Scientist: The target is a MIP18 family-like domain-containing protein from the Parcubacteria group: MPTPTKPEIIEALKTVVDPEIHADVYTLGLIYEIKVGDEGIDVLMTLTTPYCPYGNEIVGKVEQVLKKFGTEVRVNLTFEPEWKPSEDTRIALGLSPEDEETIEKRREGK

The starting design is an 82-residue minibinder: SDVSEREIRRLIRKYPHLGFRILLRRRALSRDGGSEERFRRFLAHMDAMGVSEEDRRLLIAIYNDPGLNRRYSRLWWREVYQ

Structure prediction before any mutation:
């Protein structure tokens, strides 16, 4: 296939890990938009904070993995809207609204 | 604890990018001895954001005190998630 499919692009993005969070950029919800066309791949993405020291590295790795499809790659960084973890991200990272101590006490019946 | 719910909400709103890092404090790091490294990164984020000296002390207390961390985390999800 000369043009990659969106699922193939998503699988490639799942290989790019945020070195602070230790989770991939797709699972973190950092990818806002993917456009695929004759002129290449356009990605709109964010970071978990605008103060991230790894921002250039993460964006560079996204570009690198997508260039393997043999087409032009344009990665645009935005901080609008402000990034927030989704429920899927929360579950994937094991972050509970209810703290572990409260959950543990309830499970023990004490 | 000595940090009120009103003060926690103020800190959540004033420093929106720090909340996720406070939540991550409770996630176990398996192989890298990451609690000290994670704390250093938290301090570095506060420096990069220009956090005031008074707010810095409160945020460090929240980060490190399990009870304050739990209260902050519950309020943060309410402000951010919904």

Where do they meet?

Colleague: Mostly on target loops around Glu20, Tyr51 and Trp83, and near Leu93 at the end of a helix. The binder presents helices 2, 3 and 5. Every structure and change in binding here is predicted, not measured.

Scientist: The first candidate makes the binder mutations Arg21Tyr, His45Asn and Val80Lys. How does it compare with its parent, the best design so far?

Colleague: It ranks far lower, with no reliable binding arrangement. In the parent, Arg21 forms a salt bridge with target Glu20, His45 hydrogen-bonds to that same residue, and Val80 rests against target Lys84. Lost charge pairing or a lysine facing a lysine could each contribute.

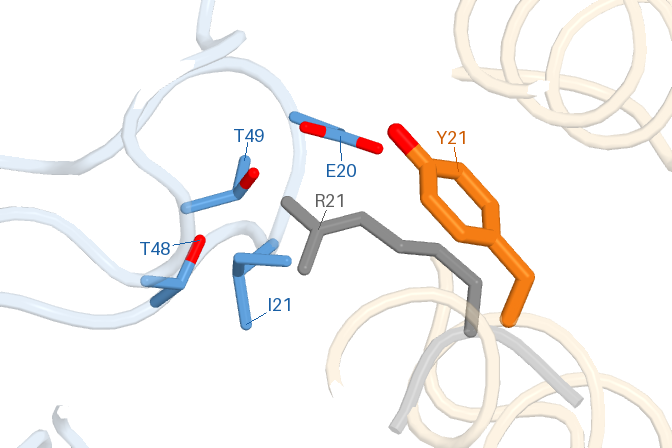
Arg21Tyr laid onto the parent's pose near Glu20, Ile21, Thr48 and Thr49, with the old side chain gray, the new one orange and target residues blue. In every panel, a dashed line is a polar contact in that particular model; only those that persist from model to model count as bonds in the text.

Scientist: What about Arg41His, in helix 3?

Colleague: It is predicted to be beneficial and becomes the parent. Histidine keeps the contacts with target Glu20 and Tyr54, including the Tyr54 hydrogen bond, but loses one to the Pro19 backbone. A less flexible side chain may suit the spot, though the contacts alone don't explain the gain.

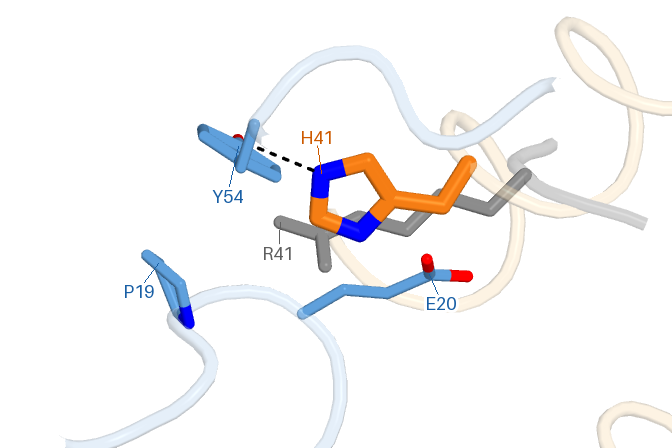
Arg41His with target Pro19, Glu20 and Tyr54.

Scientist: And Ser30Arg, in helix 2?

Colleague: That is predicted to be neutral, so the parent stays. Neither side chain engages the target consistently.

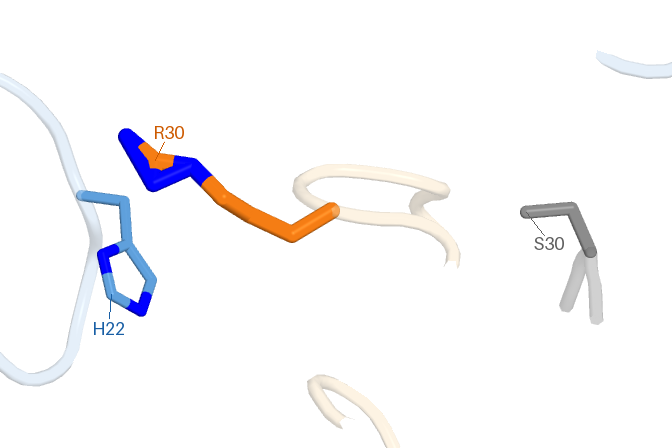
Ser30Arg near target His22, with the old binder laid onto the new pose.

Scientist: Suppose Ser30Arg comes with Arg26Glu and Phe39Arg.

Colleague: The combination is expected to reduce affinity. None of these positions has a lasting target contact before or after. Elsewhere, binder Leu24 and Arg38 gain contacts, while His17 leaves target Tyr51 and His45 stops resting against target Glu20. The effect may be indirect.

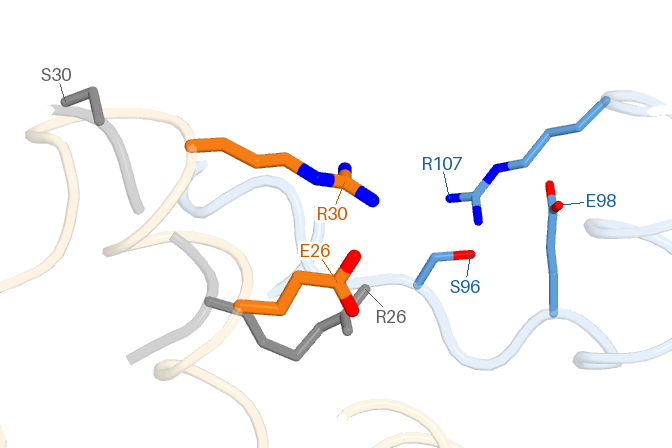
Arg26Glu and Ser30Arg with target Ser96, Glu98 and Arg107.

Scientist: What if its partners are Arg38Thr and Ser52Asp?

Colleague: This candidate ranks higher, and all three mutations carry forward. Arg30 only grazes target Leu93 and Gly94, and positions 38 and 52 stay clear of the target. However, binder Arg27 and Arg31 gain hydrogen bonds to target His22, which may explain the improvement. No single mutation can take the credit.

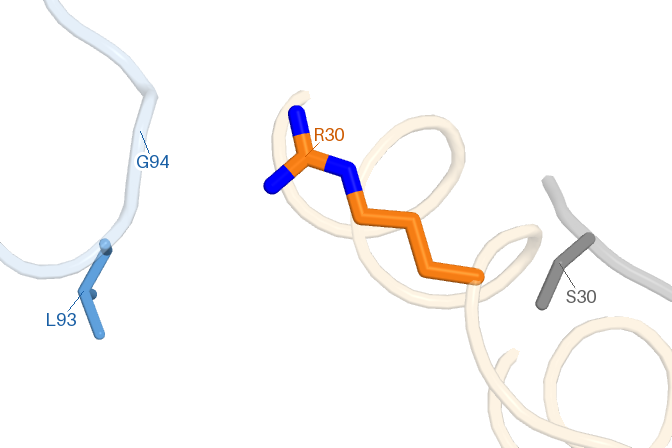
Ser30Arg with target Leu93 and Gly94.

Scientist: Next come Phe20Leu, Arg26Glu and Asn64Arg.

Colleague: They are predicted to be very harmful. Phe20, in helix 2, sits among target Ile21, Trp83, Pro85, Leu93 and Leu95, whereas leucine reaches only Trp83 and Thr48. Glu26 also loses the salt bridge that Arg26 makes with target Glu100 in this parent, and position 64 touches no target residue. Either loss could matter.

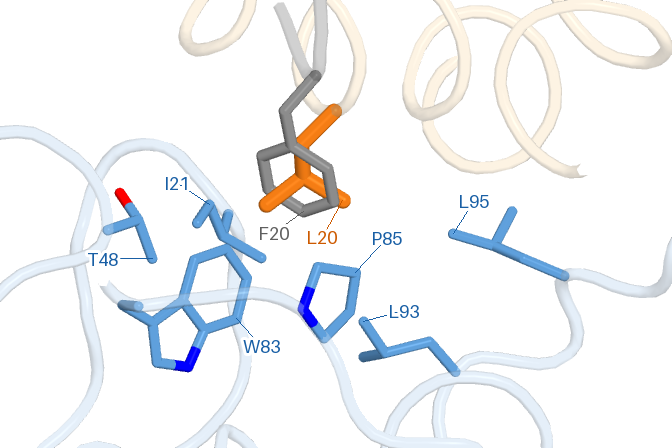
Phe20Leu with target Ile21, Thr48, Trp83, Pro85, Leu93 and Leu95.

Scientist: How about His17Asn, Arg26Lys and Met49Ala?

Colleague: These are predicted to impair binding. In helix 2, His17 lies against target Thr49, Pro50, Tyr51 and Glu82, a surface asparagine only skims. Alanine in helix 3 likewise hardly reaches Tyr51. Lys26 stays beside target Glu100 but trades the salt bridge for a hydrogen bond to the Ser96 backbone. Thinner packing is a plausible cause.

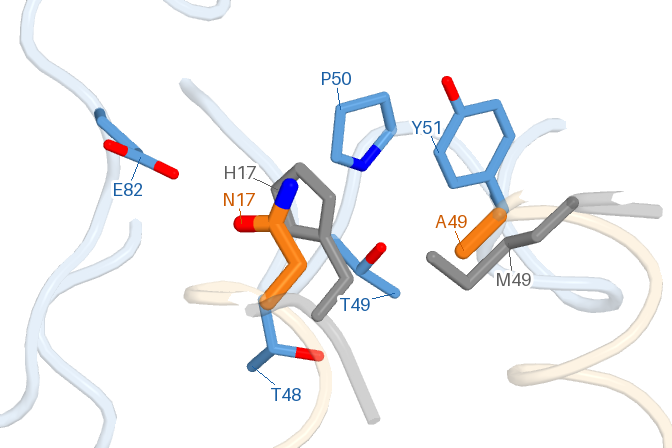
His17Asn and Met49Ala with target Thr48, Thr49, Pro50, Tyr51 and Glu82.

Scientist: What does Arg21Lys do alone?

Colleague: It ranks lower. Lysine keeps the salt bridge to target Glu20 and the hydrogen bond to Thr48, but loses contact with Thr49. This suggests that arginine's broad, flat guanidinium group supplies a fit that positive charge alone cannot.

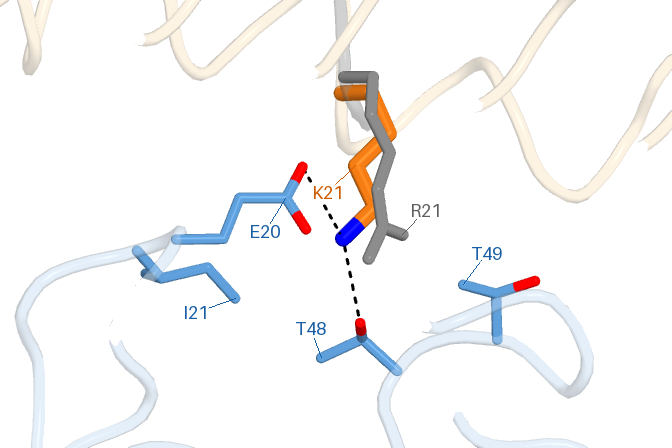
Arg21Lys with target Glu20, Ile21, Thr48 and Thr49.

Scientist: And Gly67Glu, in helix 5?

Colleague: It is predicted to be harmless but no improvement, so it is not kept. Neither residue contacts the target.

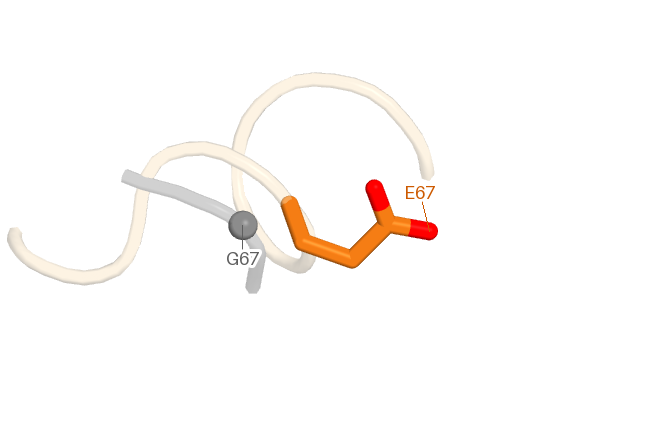
Gly67Glu, with no target residue close enough to draw.

Scientist: Now take Arg21Thr, Arg31Asn and Ala48Met.

Colleague: That set is predicted to be strongly deleterious, and no dependable complex emerges. Threonine cannot replace Arg21's salt bridge. The candidate also changes Arg31, a loop residue bonded to target His22, and adds bulk where Ala48 meets target Tyr51. Their effects can't be separated.

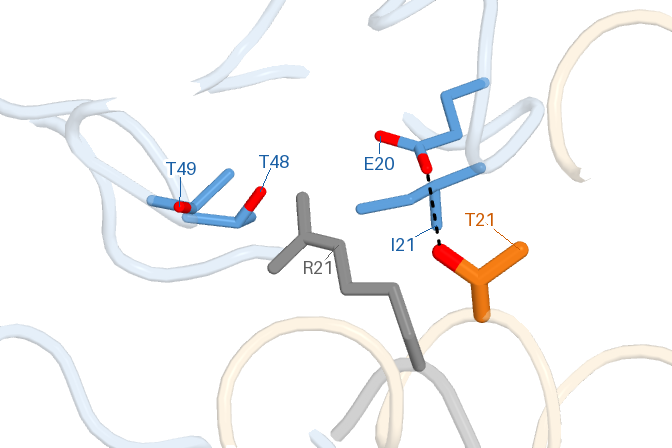
Arg21Thr with target Glu20, Ile21, Thr48 and Thr49.

Scientist: What happens with Arg26Glu, Ala61Glu and Gly67Glu?

Colleague: They are expected to enhance affinity, and this candidate becomes the parent. Position 26, in helix 2, gives up its salt bridge to target Glu100, but the glutamate settles against Leu95 and hydrogen-bonds to Ser96, including its backbone. A carboxylate is well suited to accepting such bonds. Glu61 and Glu67 make no target contacts, so Glu26 is the likeliest contributor. It isn't isolated, though, and it formed none of these contacts in earlier combinations.

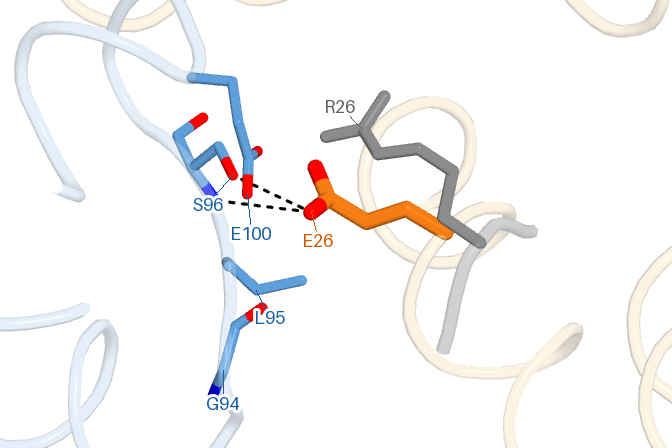
Arg26Glu with target Gly94, Leu95, Ser96 and Glu100.

Scientist: Then Phe20Leu with Asp32Pro and Tyr63Trp?

Colleague: This ranks much lower. Leu20 retains only target Trp83, the binder shifts, and Glu26 loses target Leu95 and the Ser96 backbone. Positions 32 and 63 don't contact the target, although they could affect the binder's shape.

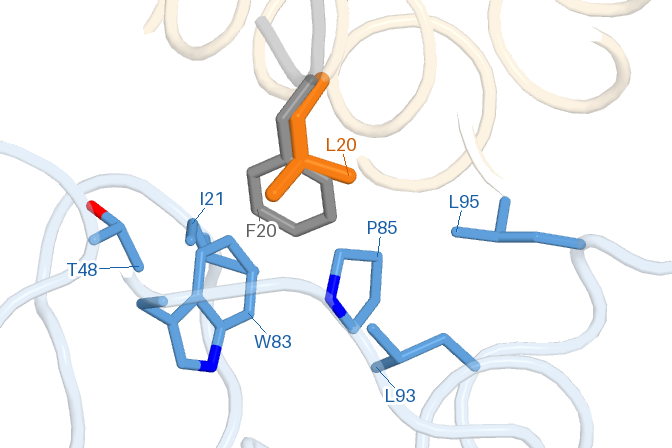
Phe20Leu with target Ile21, Thr48, Trp83, Pro85, Leu93 and Leu95.

Scientist: And Phe20Leu by itself?

Colleague: It is expected to reduce affinity sharply, so this mutation alone is enough for a large loss. Leucine touches target Thr48 and Trp83 but loses Ile21, Pro85 and Leu93. Binder Glu26 also leaves target Leu95, and Arg30 loses a hydrogen bond to the Leu93 backbone. The aromatic ring probably spans a hydrophobic patch too wide for leucine, steadying its neighbors too.

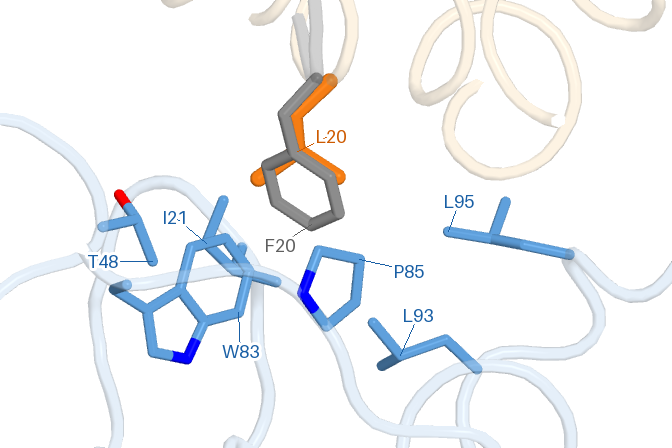
Phe20Leu with target Ile21, Thr48, Trp83, Pro85, Leu93 and Leu95.

Scientist: What about Phe20Leu alongside Gly34Ala and Gly50Pro?

Colleague: The result is predicted to be very harmful. The new loop proline meets target Tyr51, and Ala34 makes no target contact. Leu20 again reaches only target Thr48 and Trp83, while binder Glu26 and Arg27 lose contacts. The added contact apparently cannot offset the missing ring.

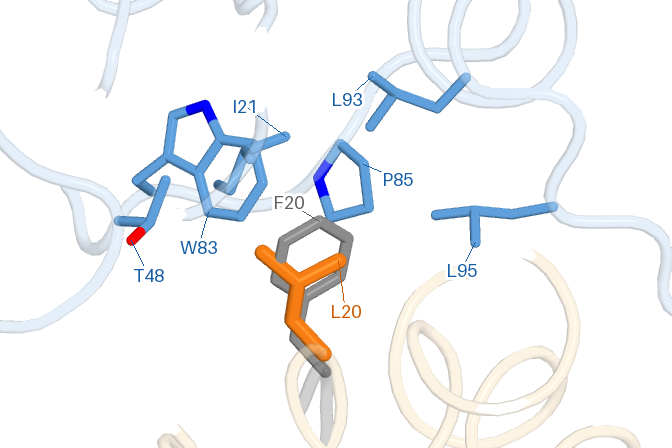
Phe20Leu with target Ile21, Thr48, Trp83, Pro85, Leu93 and Leu95.

Scientist: Consider Arg21Tyr, Arg30Glu and Thr38Arg.

Colleague: These are predicted to impair binding severely. Tyr21 still touches target Glu20 and Thr49 and hydrogen-bonds to Thr48, but has no charge for the salt bridge. In this parent, Arg30 hydrogen-bonds to the backbone of target Leu93 and Gly94. Glutamate cannot donate to backbone carbonyls, which may be why it disengages. Arg38 gains a bond to the target's Glu20 backbone, but binder Glu26 and Arg31 lose contacts.

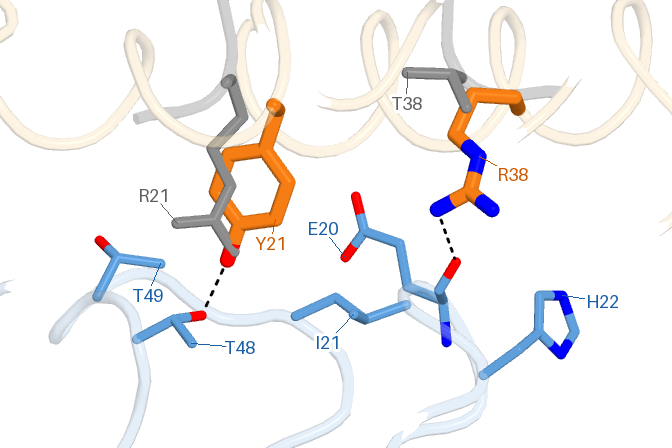
Arg21Tyr and Thr38Arg with target Glu20, Ile21, His22, Thr48 and Thr49.

Scientist: How do His17Tyr, Phe20Ile and Arg31Ser fare?

Colleague: They rank far lower, and the binder's placement is too uncertain to read new contacts. The mutations alter His17, now hydrogen-bonded to target Glu82, remove the Phe20 ring, and shorten a partner of target His22. Isoleucine may share leucine's shortcoming, but that is an inference.

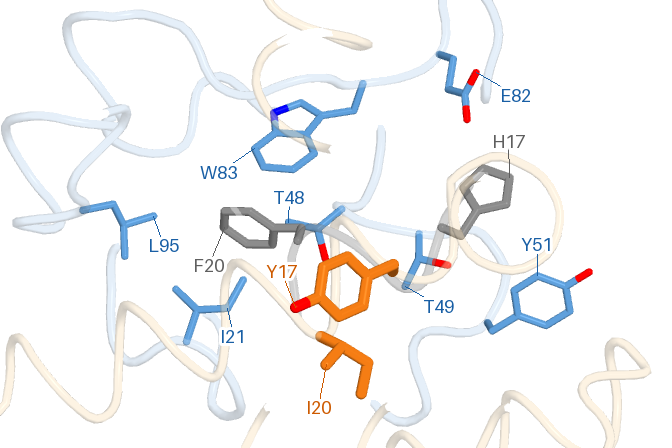
Phe20Ile and His17Tyr laid onto the parent's pose near target Ile21, Thr48, Thr49, Tyr51, Glu82, Trp83 and Leu95.

Scientist: And Arg27Asn, Val80Ala and Tyr81Arg?

Colleague: That candidate is predicted to be deleterious. From helix 2, Arg27 bonds to the backbone of target Ile21, His22 and Leu93, and the shorter asparagine keeps only Leu93. In helix 5, Ala80 scarcely reaches target Lys84. Arg81 loses tyrosine's bond to the target's Pro85 backbone and sits near target Arg106, where like charges may repel. Any of these could contribute.

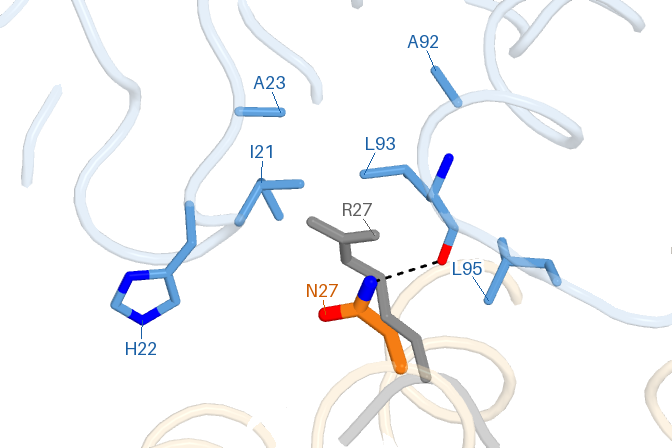
Arg27Asn with target Ile21, His22, Ala23, Ala92, Leu93 and Leu95.

Scientist: What of Leu29Glu, Thr38Ser and His41Arg?

Colleague: They rank lower. Arg41 keeps target Glu20 but loses histidine's contact and hydrogen bond with Tyr54. Positions 29 and 38 stay off the target. The direction agrees with the earlier predicted gain from Arg41His.

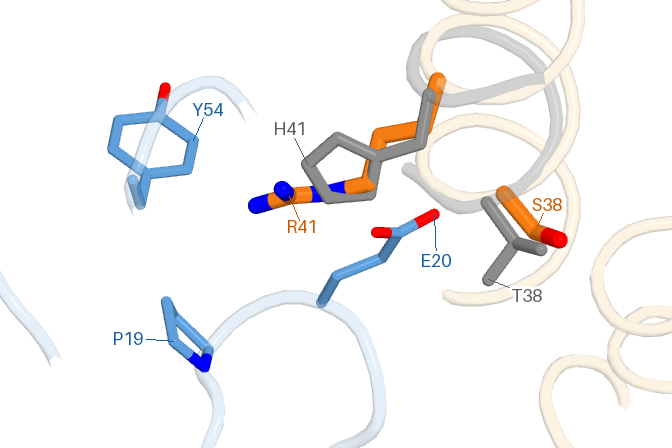
His41Arg and Thr38Ser with target Pro19, Glu20 and Tyr54.

Scientist: And Glu26Arg, Arg30Glu and His41Arg?

Colleague: Together they are expected to reduce affinity greatly. Arg26 exchanges target Leu95 and Ser96 for a bond to the Gly94 backbone, and Glu30 lets go of Leu93 and Gly94. Weaker engagement of that stretch may explain much of the drop. Arg41 keeps target Tyr54 here, so losing that contact cannot be the general reason histidine is favored.

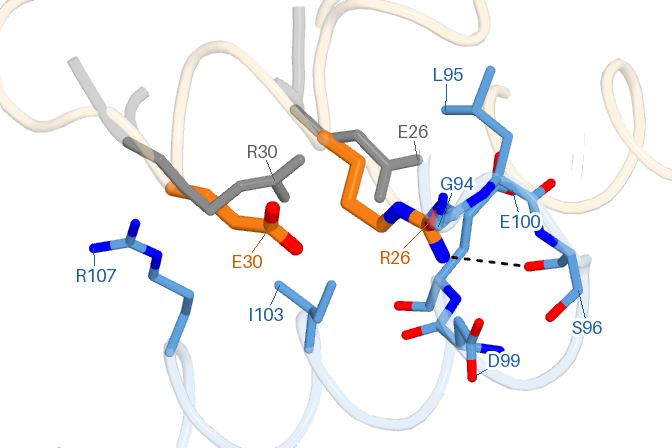
Glu26Arg and Arg30Glu with target Gly94, Leu95, Ser96, Asp99, Glu100, Ile103 and Arg107.

Scientist: Which design is best overall?

Colleague: The one carrying Arg26Glu, Ser30Arg, Arg38Thr, Arg41His, Ser52Asp, Ala61Glu and Gly67Glu. It ranks far higher than the start, with a confidently predicted interface. Its sequence is: SDVSEREIRRLIRKYPHLGFRILLRERALRRDGGSEETFRHFLAHMDAMGVDEEDRRLLIEIYNDPELNRRYSRLWWREVYQ

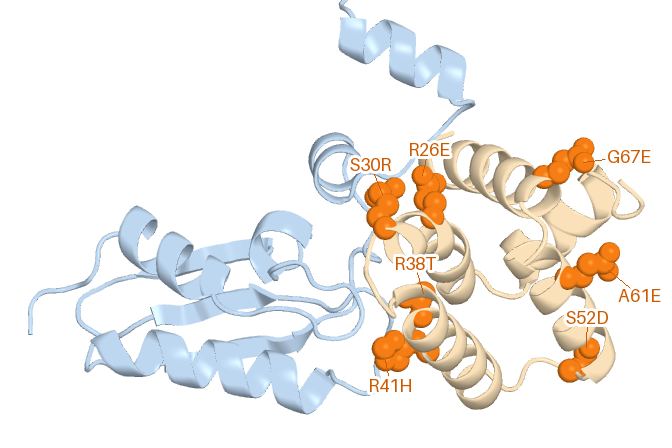
The whole final complex, with the target pale blue, the binder pale orange and side chains that differ from the start as orange spheres.

Scientist: So what does this target want from a binder?

Colleague: Single mutations give the clearest lessons. The predictions favor phenylalanine at binder position 20, covering target Ile21, Trp83, Pro85 and Leu93. They favor arginine at 21, pairing with target Glu20 while reaching Thr48 and Thr49, and histidine at 41, beside target Glu20 and Tyr54.

Combined mutations give more tentative support to long hydrogen-bond donors, the arginines at 27, 30 and 31, facing target His22 and the backbone around Ile21 and Leu93. In that setting, glutamate at 26 suits target Ser96. Binder His17, Ala48 and Met49 cover the surface around target Tyr51, His45 bonds to target Glu20, and Val80 and Tyr81 meet target Lys84 and Pro85. Binder Trp76 and Trp77 also lie against Pro85, but no candidate changes them.

The predictions argue against a smaller aliphatic residue at 20 and against replacing Arg21, even with lysine. Less firmly, they disfavor an acid at 30, shorter side chains at 17, 27 and 49, and positive charge at 80 or 81, near the target's Lys84 and Arg106.